# Study Guide: Antibody Swaps Against a DUF1659 Domain-Containing Protein

Target, a DUF1659 domain-containing protein from Alkalibacillus: MAQKIDSQLQLIYQTGVDGEGNSVFKTQRYNNVKPEATNDQVMTVAQALSNLCDHALSEAVRQDDTLLVGDQN
Starting binder, an antibody Fv with heavy and light variable domains: VH: QVQLVQSGAEVKKPGASVKVSCKASGYTFTKHTISWVRQAPGQGLEWMGWITPLSGYTSYNQKLQGRVTMTTDTSTSTAYMELRSLRSDDTAVYYCAREPGGGSLALDYWGQGTLVTVSS VL: DIVMTQSPDSLAVSLGERATINCKSSQSLYIDLLDKNLLTWYQQKPGQPPKLLIYWASTRASGVPDRFSGSGSGTDFTLTISSLQAEDVAVYYCQSNASLPFTFGQGTKLEIK

Backbone model:
Amino acid sequence: MAQKIDSQLQLIYQTGVDGEGNSVFKTQRYNNVKPEATNDQVMTVAQALSNLCDHALSEAVRQDDTLLVGDQN
Amino acid sequence: QVQLVQSGAEVKKPGASVKVSCKASGYTFTKHTISWVRQAPGQGLEWMGWITPLSGYTSYNQKLQGRVTMTTDTSTSTAYMELRSLRSDDTAVYYCAREPGGGSLALDYWGQGTLVTVSS
Amino acid sequence: DIVMTQSPDSLAVSLGERATINCKSSQSLYIDLLDKNLLTWYQQKPGQPPKLLIYWASTRASGVPDRFSGSGSGTDFTLTISSLQAEDVAVYYCQSNASLPFTFGQGTKLEIK
Repeated sequence: MAQKIDSQLQLIYQTGVDGEGNSVFKTQRYNNVKPEATNDQVMTVAQALSNLCDHALSEAVRQDDTLLVGDQN
Repeated sequence: QVQLVQSGAEVKKPGASVKVSCKASGYTFTKHTISWVRQAPGQGLEWMGWITPLSGYTSYNQKLQGRVTMTTDTSTSTAYMELRSLRSDDTAVYYCAREPGGGSLALDYWGQGTLVTVSS
Repeated sequence: DIVMTQSPDSLAVSLGERATINCKSSQSLYIDLLDKNLLTWYQQKPGQPPKLLIYWASTRASGVPDRFSGSGSGTDFTLTISSLQAEDVAVYYCQSNASLPFTFGQGTKLEIK
């Protein structure tokens, strides 16, 4: 009985370039993502949150923990 | 100050493609997502999709998926929308619009619109 | 997709009177992480692109007169024009920004009675 039990949204921003020309990134993490939220809902939130940041969004990643075996609440 | 200027009206045959341009000025192009919205004559608004200029990320309305491609050229601050395999019900005014910062995802500045007429 | 339904489809209101336009969504537009309802109102006059009026259900965009206000939460939203002016004749649209794809209501045509 596979069910998502926890979801985290990670927003990865490009914050600059180092002295060797490599991109520099910063990650913001949000743990209060409802597991049942669709990716379409999560992506709108990701875009909205990224628009509050002074840096451009490079990636948005959804990380889910899925229960494969065990009791469910 | 913020301005979005679109390419001119087009007349197309069914089965052809159209590519509409949207040149932005008065703001940092790479910091704002561009959405495309269309409006058939006498009808309401339909969101077609968006593109984030820096990353190139796109999301398209599934109603149009497979026929639409959105791109940007950051060196010219220009967004493009290409619609392929045109049908008569694609006749509409096509708008580009900017999403402001601040998390609303609203569209604060709009281009003047581009009429695309598809007729046999 | 989130379905946005406006009511009425058209209305006529006397100058200086209150106009009220309703918008109902098929799903809640409240986003916990933002603590906002991602509902937007636009005004469109003939031959012009839409103009942003209200975002986050109740926040007026820059340059929008105080007579325009938005209210509501969840699935039920209202645009109010407290004292109708002649220049307010337009079609008004609500839009959901709470999930992709973004969707508009069918529009409400506002006329002078």

Every structure here is modelled, and every verdict on binding comes from a computed estimate of the interface; nothing is measured. Whether any of these antibodies really binds is unknown.

The site under study centers on a target helix running through Asp40, Met43, Thr44, Gln47, Ala48 and Asn51. Beside it lie loop residues such as Asn32, Lys34, Ala56 and Leu57, and strand residues such as Ser58 and Glu59. It mixes greasy patches with polar groups. The model gives no dependable pose for the starting complex, so its contacts cannot be read. Residues are numbered straight along each chain.

Each mutant is compared with the current lead, which at first is the starting design.

## Heavy-chain L105Y

Heavy-chain Leu105 sits in CDR-H3, and this swap makes it tyrosine. Is the mutant expected to keep, gain or lose binding to the target?

Prediction: likely to lose binding. The current lead stays as it is. Neither residue has a dependable modelled contact, so the contacts don't explain the drop. Tyrosine is larger and more polar than leucine, which may suit this position less well.

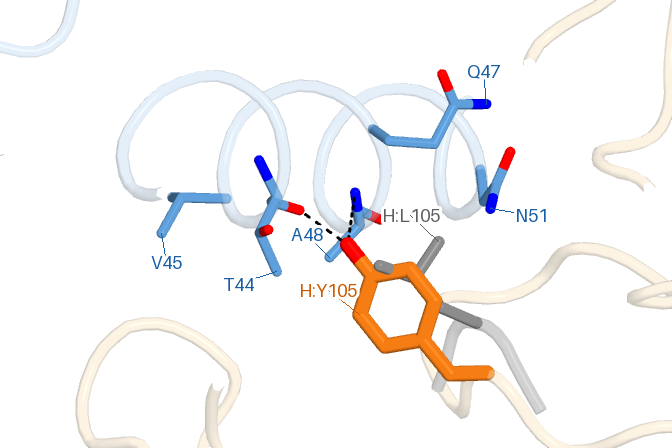
Close-up of heavy-chain L105Y, with the old side chain in gray, the new one in orange and target residues Thr44, Val45, Gln47, Ala48 and Asn51 in blue. These views use one predicted model apiece and draw its polar contacts as dashes; the text counts only contacts that most of the models share.

## Heavy-chain L105V + light-chain L33I

This mutant shortens heavy-chain Leu105 in CDR-H3 to valine and turns light-chain Leu33 in CDR-L1 into isoleucine. Is it an improvement or a regression over the current lead?

Prediction: a regression, so the lead is unchanged. No reliable contacts are modelled before or after. Both swaps keep a greasy side chain but change its shape, and nothing here separates their effects.

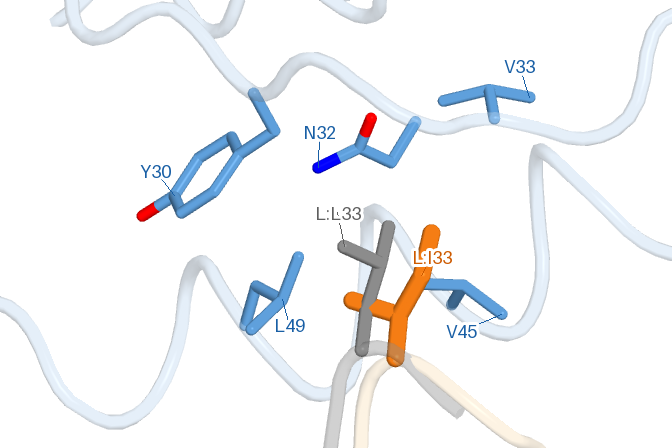
Close-up of light-chain L33I, with target residues Tyr30, Asn32, Val33, Val45 and Leu49 drawn.

## Heavy-chain Y57H + light-chain L100D

Heavy-chain Tyr57 in CDR-H2 becomes histidine, and light-chain Leu100 in CDR-L3 becomes aspartate. What consequence does the pair have for binding?

Prediction: binding becomes weaker, and the current lead stands. The pose is again too uncertain to show contacts. One possible reason is that both swaps make the surface more polar, with aspartate adding a negative charge, but the share of each is unknown.

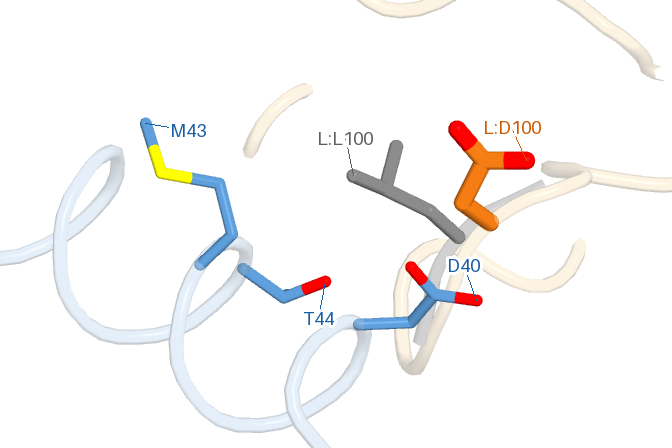
Close-up of light-chain L100D, with target residues Asp40, Met43 and Thr44 drawn.

## Light-chain F102L

Light-chain Phe102, in CDR-L3, becomes leucine. Is this swap a help, a hindrance, or neither for binding the target?

Prediction: a help. The mutant becomes the current lead. Phe102 has no dependable contact beforehand, while Leu102 makes only a faint one with target Thr44. That is too little to account for the gain. Perhaps the smaller side chain relieves crowding.

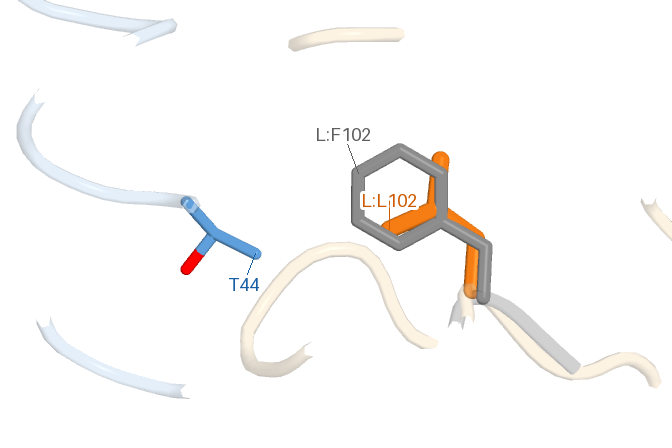
Close-up of light-chain F102L, with target residue Thr44 drawn.

## Heavy-chain W50H + heavy-chain Y57W

Both swaps fall in CDR-H2: Trp50 becomes histidine and Tyr57 becomes tryptophan. In which direction does the pair shift affinity?

Prediction: downward; affinity likely drops, and the lead is kept. In the lead, heavy-chain Trp50 lies against target Gln47 and heavy-chain Tyr57 against target Met43. In the mutant, neither position has a contact that can be trusted. Replacing Trp50 may cost broad aromatic surface, and the larger ring at 57 may fit poorly, but the two effects cannot be told apart.

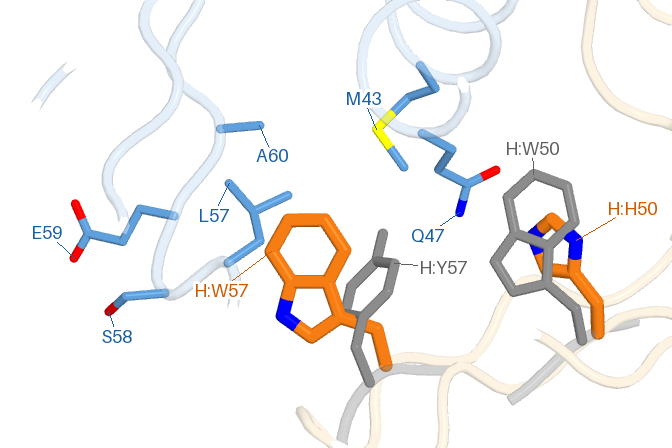
Close-up of heavy-chain Y57W and W50H, with target residues Met43, Gln47, Leu57, Ser58, Glu59 and Ala60 drawn.

## Heavy-chain Y57F

Here heavy-chain Tyr57, in CDR-H2, becomes phenylalanine, losing only its hydroxyl. What is the expected outcome relative to the current lead?

Prediction: likely improved, and this mutant takes over as the lead. Tyr57 rests on target Met43; Phe57 keeps that contact and adds Leu57, Ser58 and Glu59. Elsewhere, the side chain of heavy-chain Ser55 now hydrogen-bonds to the backbone of target Leu57, and heavy-chain Glu99 hydrogen-bonds to target Gln47. A plausible reason is that the less polar ring suits the greasy surface of Met43 and Leu57.

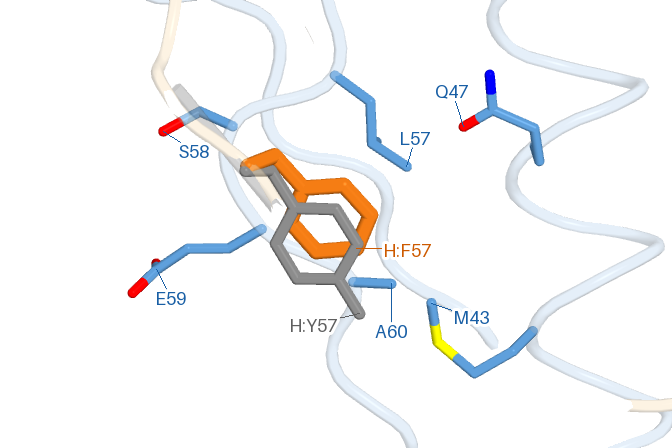
Close-up of heavy-chain Y57F, with the old binder laid onto the new pose and target residues Met43, Gln47, Leu57, Ser58, Glu59 and Ala60 drawn.

## Heavy-chain S55T

Heavy-chain Ser55, in CDR-H2, becomes threonine, which keeps the hydroxyl and adds a methyl group. Does the mutant keep, gain or lose binding?

Prediction: likely to gain binding, and it becomes the current lead. Ser55 touches target Ser58 and hydrogen-bonds to the backbone of target Leu57. Thr55 keeps both contacts and also packs against Ala56 and Leu57. The extra methyl probably helps by covering more greasy surface. There are trade-offs: heavy-chain Trp50 gains Thr44 and Glu99 gains packing on Asn51, but Glu99 loses its hydrogen bond to Gln47, and light-chain Leu33 and Leu34 lose contacts with Val45 and Ala48.

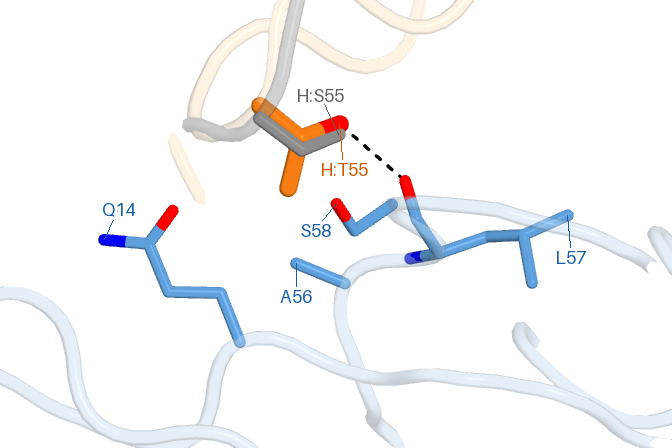
Close-up of heavy-chain S55T, with target residues Gln14, Ala56, Leu57 and Ser58 drawn.

## Light-chain L102I

Light-chain Leu102, in CDR-L3, becomes isoleucine, a greasy residue of the same size but different branching. Is the mutant an improvement or a regression?

Prediction: neither; it performs on par, and the lead remains. Both side chains only graze target Thr44. Heavy-chain Phe57 loses its contact with Ser58, with no clear effect. The similar size and greasiness of the two residues fit this result.

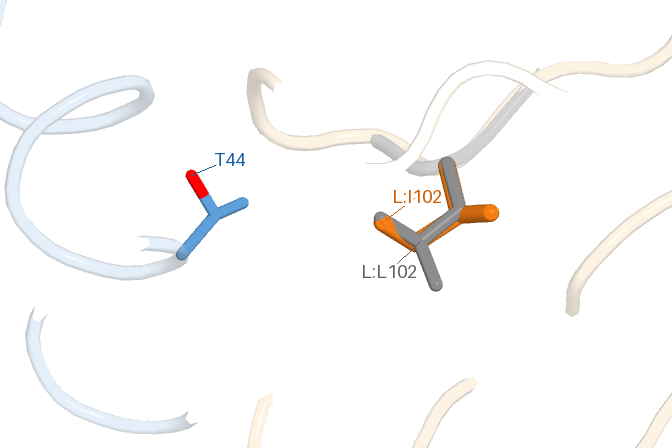
Close-up of light-chain L102I, with target residue Thr44 drawn.

## Heavy-chain G101L

Heavy-chain Gly101, in CDR-H3, gains a full greasy side chain as leucine. What does this do to binding?

Prediction: nothing notable; binding is about unchanged, and the lead stays. Gly101 lightly meets target Asn51, and Leu101 adds only a light touch on Asp54. Nearby, Glu99 hydrogen-bonds to Gln47, and the backbones of Pro100 and Gly102 hydrogen-bond to Asn51, while Trp50 loses Thr44 and Phe57 loses Ser58. These gains and losses may roughly cancel.

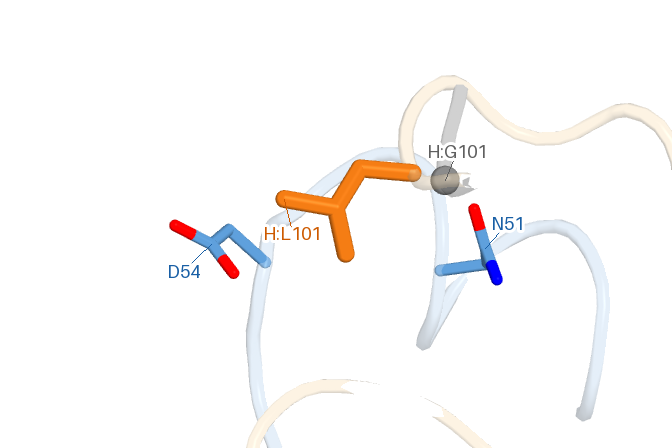
Close-up of heavy-chain G101L, with target residues Asn51 and Asp54 drawn.

## Heavy-chain G103I

Two positions along CDR-H3, heavy-chain Gly103 becomes isoleucine. A help, a hindrance, or neither?

Prediction: a hindrance, so the lead is retained. Gly103 sits lightly against target Ala48, Asn51 and Leu52; Ile103 packs more firmly, but on Leu52 alone. Heavy-chain Glu99 gains a hydrogen bond to Gln47 and the backbone of Ser104 gains one to Asn51, yet Trp50 loses Thr44 and Glu99 loses its packing on Asn51. The bulkier side chain may disturb a close-fitting part of the loop.

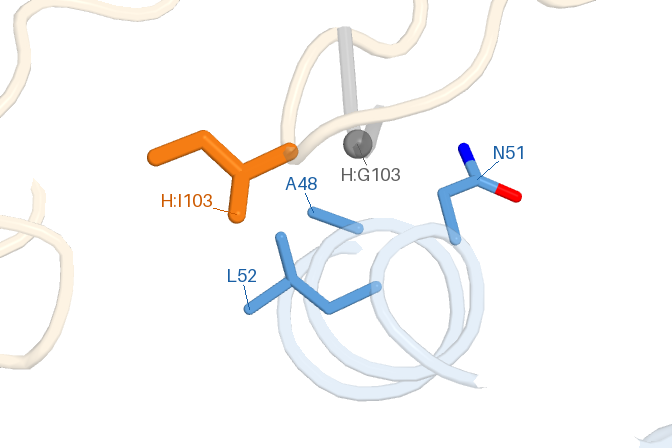
Close-up of heavy-chain G103I, with target residues Ala48, Asn51 and Leu52 drawn.

## Heavy-chain F57A

Heavy-chain Phe57, in CDR-H2, is cut back to alanine. Which way does affinity shift?

Prediction: sharply downward, a large drop. The lead is unchanged. Phe57 covers target Met43, Leu57, Ser58 and Glu59, whereas Ala57 holds no steady contact. The loss spreads: Thr55 gives up its hydrogen bond to the Leu57 backbone, Thr52 its contact with Ala56, and Trp50 its contact with Thr44. Light-chain Leu33 gains Val45, which does not appear to compensate. The likely cause is the missing aromatic bulk.

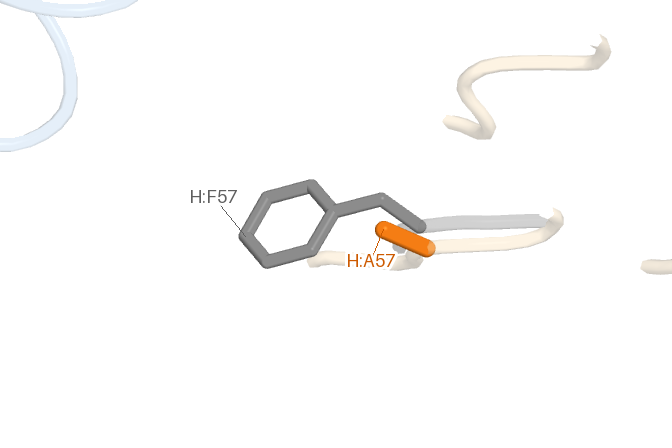
Close-up of heavy-chain F57A, with the old binder laid onto the new pose and no target residue close enough to be drawn.

## Heavy-chain L105I

Heavy-chain Leu105, in CDR-H3, becomes isoleucine. What is the expected outcome relative to the current lead?

Prediction: likely comparable, so the lead holds. Both side chains pack on target Thr44, Gln47 and Ala48, consistent with their equal size and greasiness. Around them, Glu99 gains contacts with Gln47 and the Gly103 backbone hydrogen-bonds to Asn51, but Trp50 loses Thr44 and Phe57 loses Ser58 and Glu59.

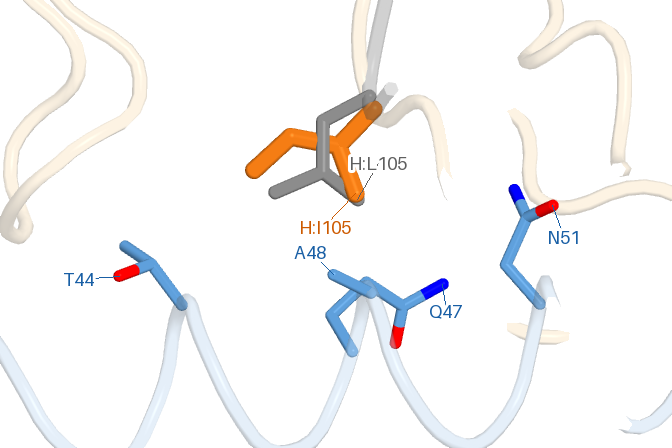
Close-up of heavy-chain L105I, with target residues Thr44, Gln47, Ala48 and Asn51 drawn.

## Light-chain I31V

Light-chain Ile31, in CDR-L1, becomes valine, one carbon shorter. Is binding kept, gained or lost?

Prediction: likely kept, with the lead unchanged. Ile31 packs on target Val45, and Val31 only brushes it. Light-chain Leu33 and Leu34 pick up contacts with Val45 and Ala48, which may make up for the smaller side chain.

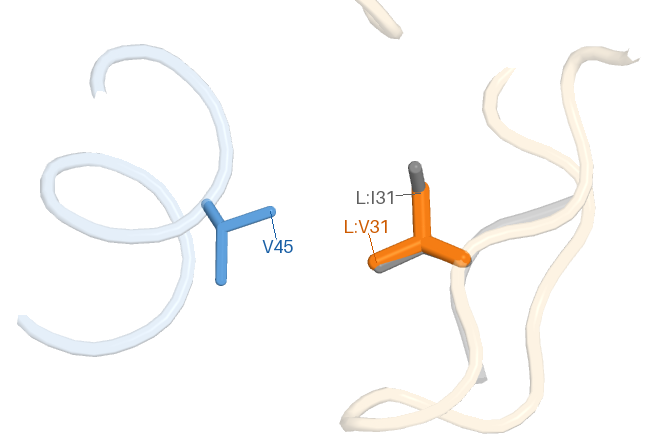
Close-up of light-chain I31V, with target residue Val45 drawn.

## Heavy-chain F57L

Heavy-chain Phe57, in CDR-H2, becomes leucine, still greasy but no longer aromatic. Improvement or regression?

Prediction: a regression, and the lead stays. Phe57 reaches target Met43, Leu57, Ser58 and Glu59; Leu57 of the heavy chain keeps only target Leu57. Light-chain Leu33 gains Val45. Greasiness alone seems insufficient here, probably because leucine lacks the ring's broad surface.

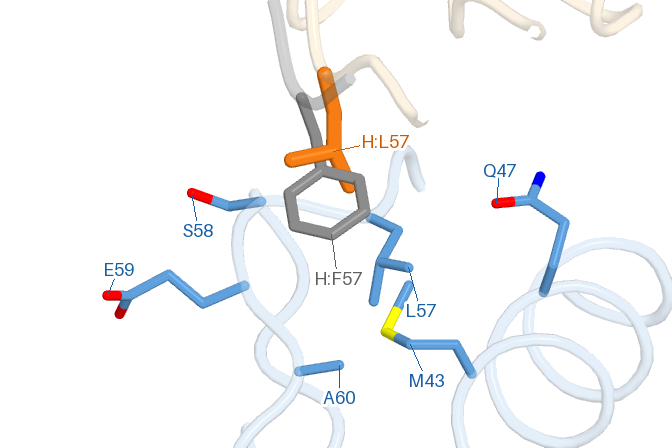
Close-up of heavy-chain F57L, with target residues Met43, Gln47, Leu57, Ser58, Glu59 and Ala60 drawn.

## Heavy-chain L54G + heavy-chain E99Q

Leu54 in CDR-H2 becomes glycine, and Glu99 in CDR-H3 becomes glutamine, which removes a negative charge. What do these two swaps do to binding together?

Prediction: binding becomes stronger, and the mutant becomes the lead. Leu54 packs on target Gln14 and Ala56; Gly54 has no steady contact. Glu99 contacts and hydrogen-bonds to Asn51, while Gln99 does the same with Gln47. The backbones of Gly103 and Ser104 add hydrogen bonds to Asn51, and light-chain Leu33 gains Val45, though Trp50 loses Thr44. The neutral amide at 99 may suit Gln47, but the gain belongs to the pair.

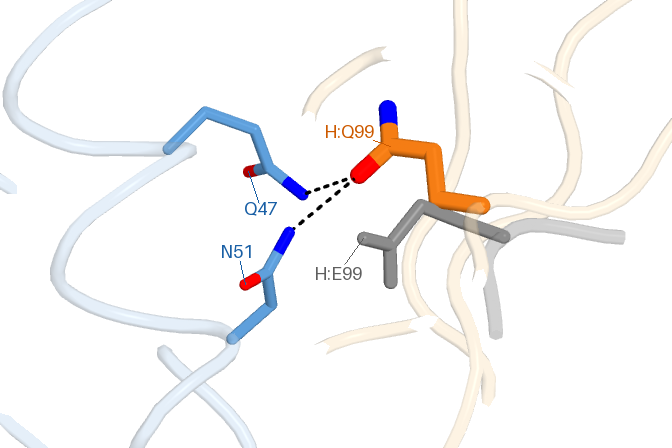
Close-up of heavy-chain E99Q, with target residues Gln47 and Asn51 drawn.

## The best design

The last lead is the best design overall, predicted to be far better than the start, with moderate confidence in its modelled interface.

Final binder: VH: QVQLVQSGAEVKKPGASVKVSCKASGYTFTKHTISWVRQAPGQGLEWMGWITPGTGFTSYNQKLQGRVTMTTDTSTSTAYMELRSLRSDDTAVYYCARQPGGGSLALDYWGQGTLVTVSS VL: DIVMTQSPDSLAVSLGERATINCKSSQSLYIDLLDKNLLTWYQQKPGQPPKLLIYWASTRASGVPDRFSGSGSGTDFTLTISSLQAEDVAVYYCQSNASLPLTFGQGTKLEIK

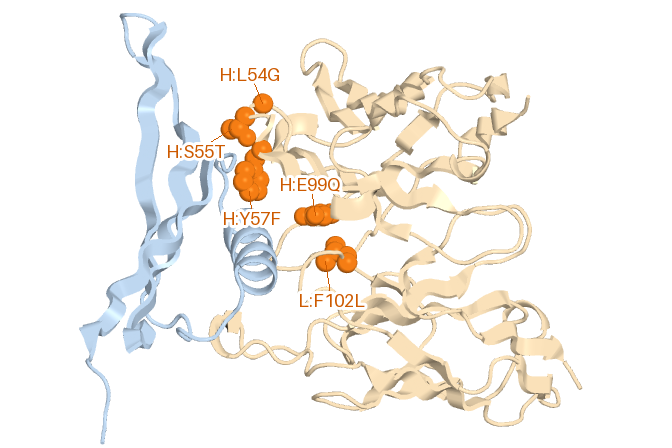
The whole final complex, with the target in pale blue, the binder in pale orange and the side chains that differ from the start as orange spheres.

## What this target wants from a binder

The predictions favor a broad, greasy ring at heavy-chain position 57, set against target Met43 and Leu57. Phenylalanine outranks tyrosine, leucine and, by a wide margin, alanine. Histidine and tryptophan appear only in losing pairs, so their own effects stay open.

At heavy-chain 55, threonine is favored over serine: its hydroxyl bonds to the Leu57 backbone while its methyl adds packing. At heavy-chain 105, leucine or isoleucine suits Thr44, Gln47 and Ala48; tyrosine is disfavored, and valine is tested only in a pair.

Along the rest of CDR-H3, glycine at 103 is preferred to isoleucine, while 101 tolerates leucine. The backbones of Gly102, Gly103 and Ser104 hydrogen-bond to Asn51 in the final model. Glutamine at 99 meets Gln47, but its benefit cannot be separated from that of glycine at 54.

On the light chain, leucine at 102 is favored over phenylalanine, with isoleucine equivalent, and position 31 accepts isoleucine or valine. In the final model Leu33 packs on Asn32 and Val45, Leu34 on Ala48 and Leu49, and Leu100 on Asp40, Met43 and Thr44. Asp32 forms a salt bridge with Lys34, though no swap tests it. The aspartate swap at 100 loses only alongside another change, so caution about charge there is tentative.

Overall, the predictions favor keeping aromatic bulk at heavy-chain 57 and compact greasy side chains against the helix, and avoiding added bulk at heavy-chain 103.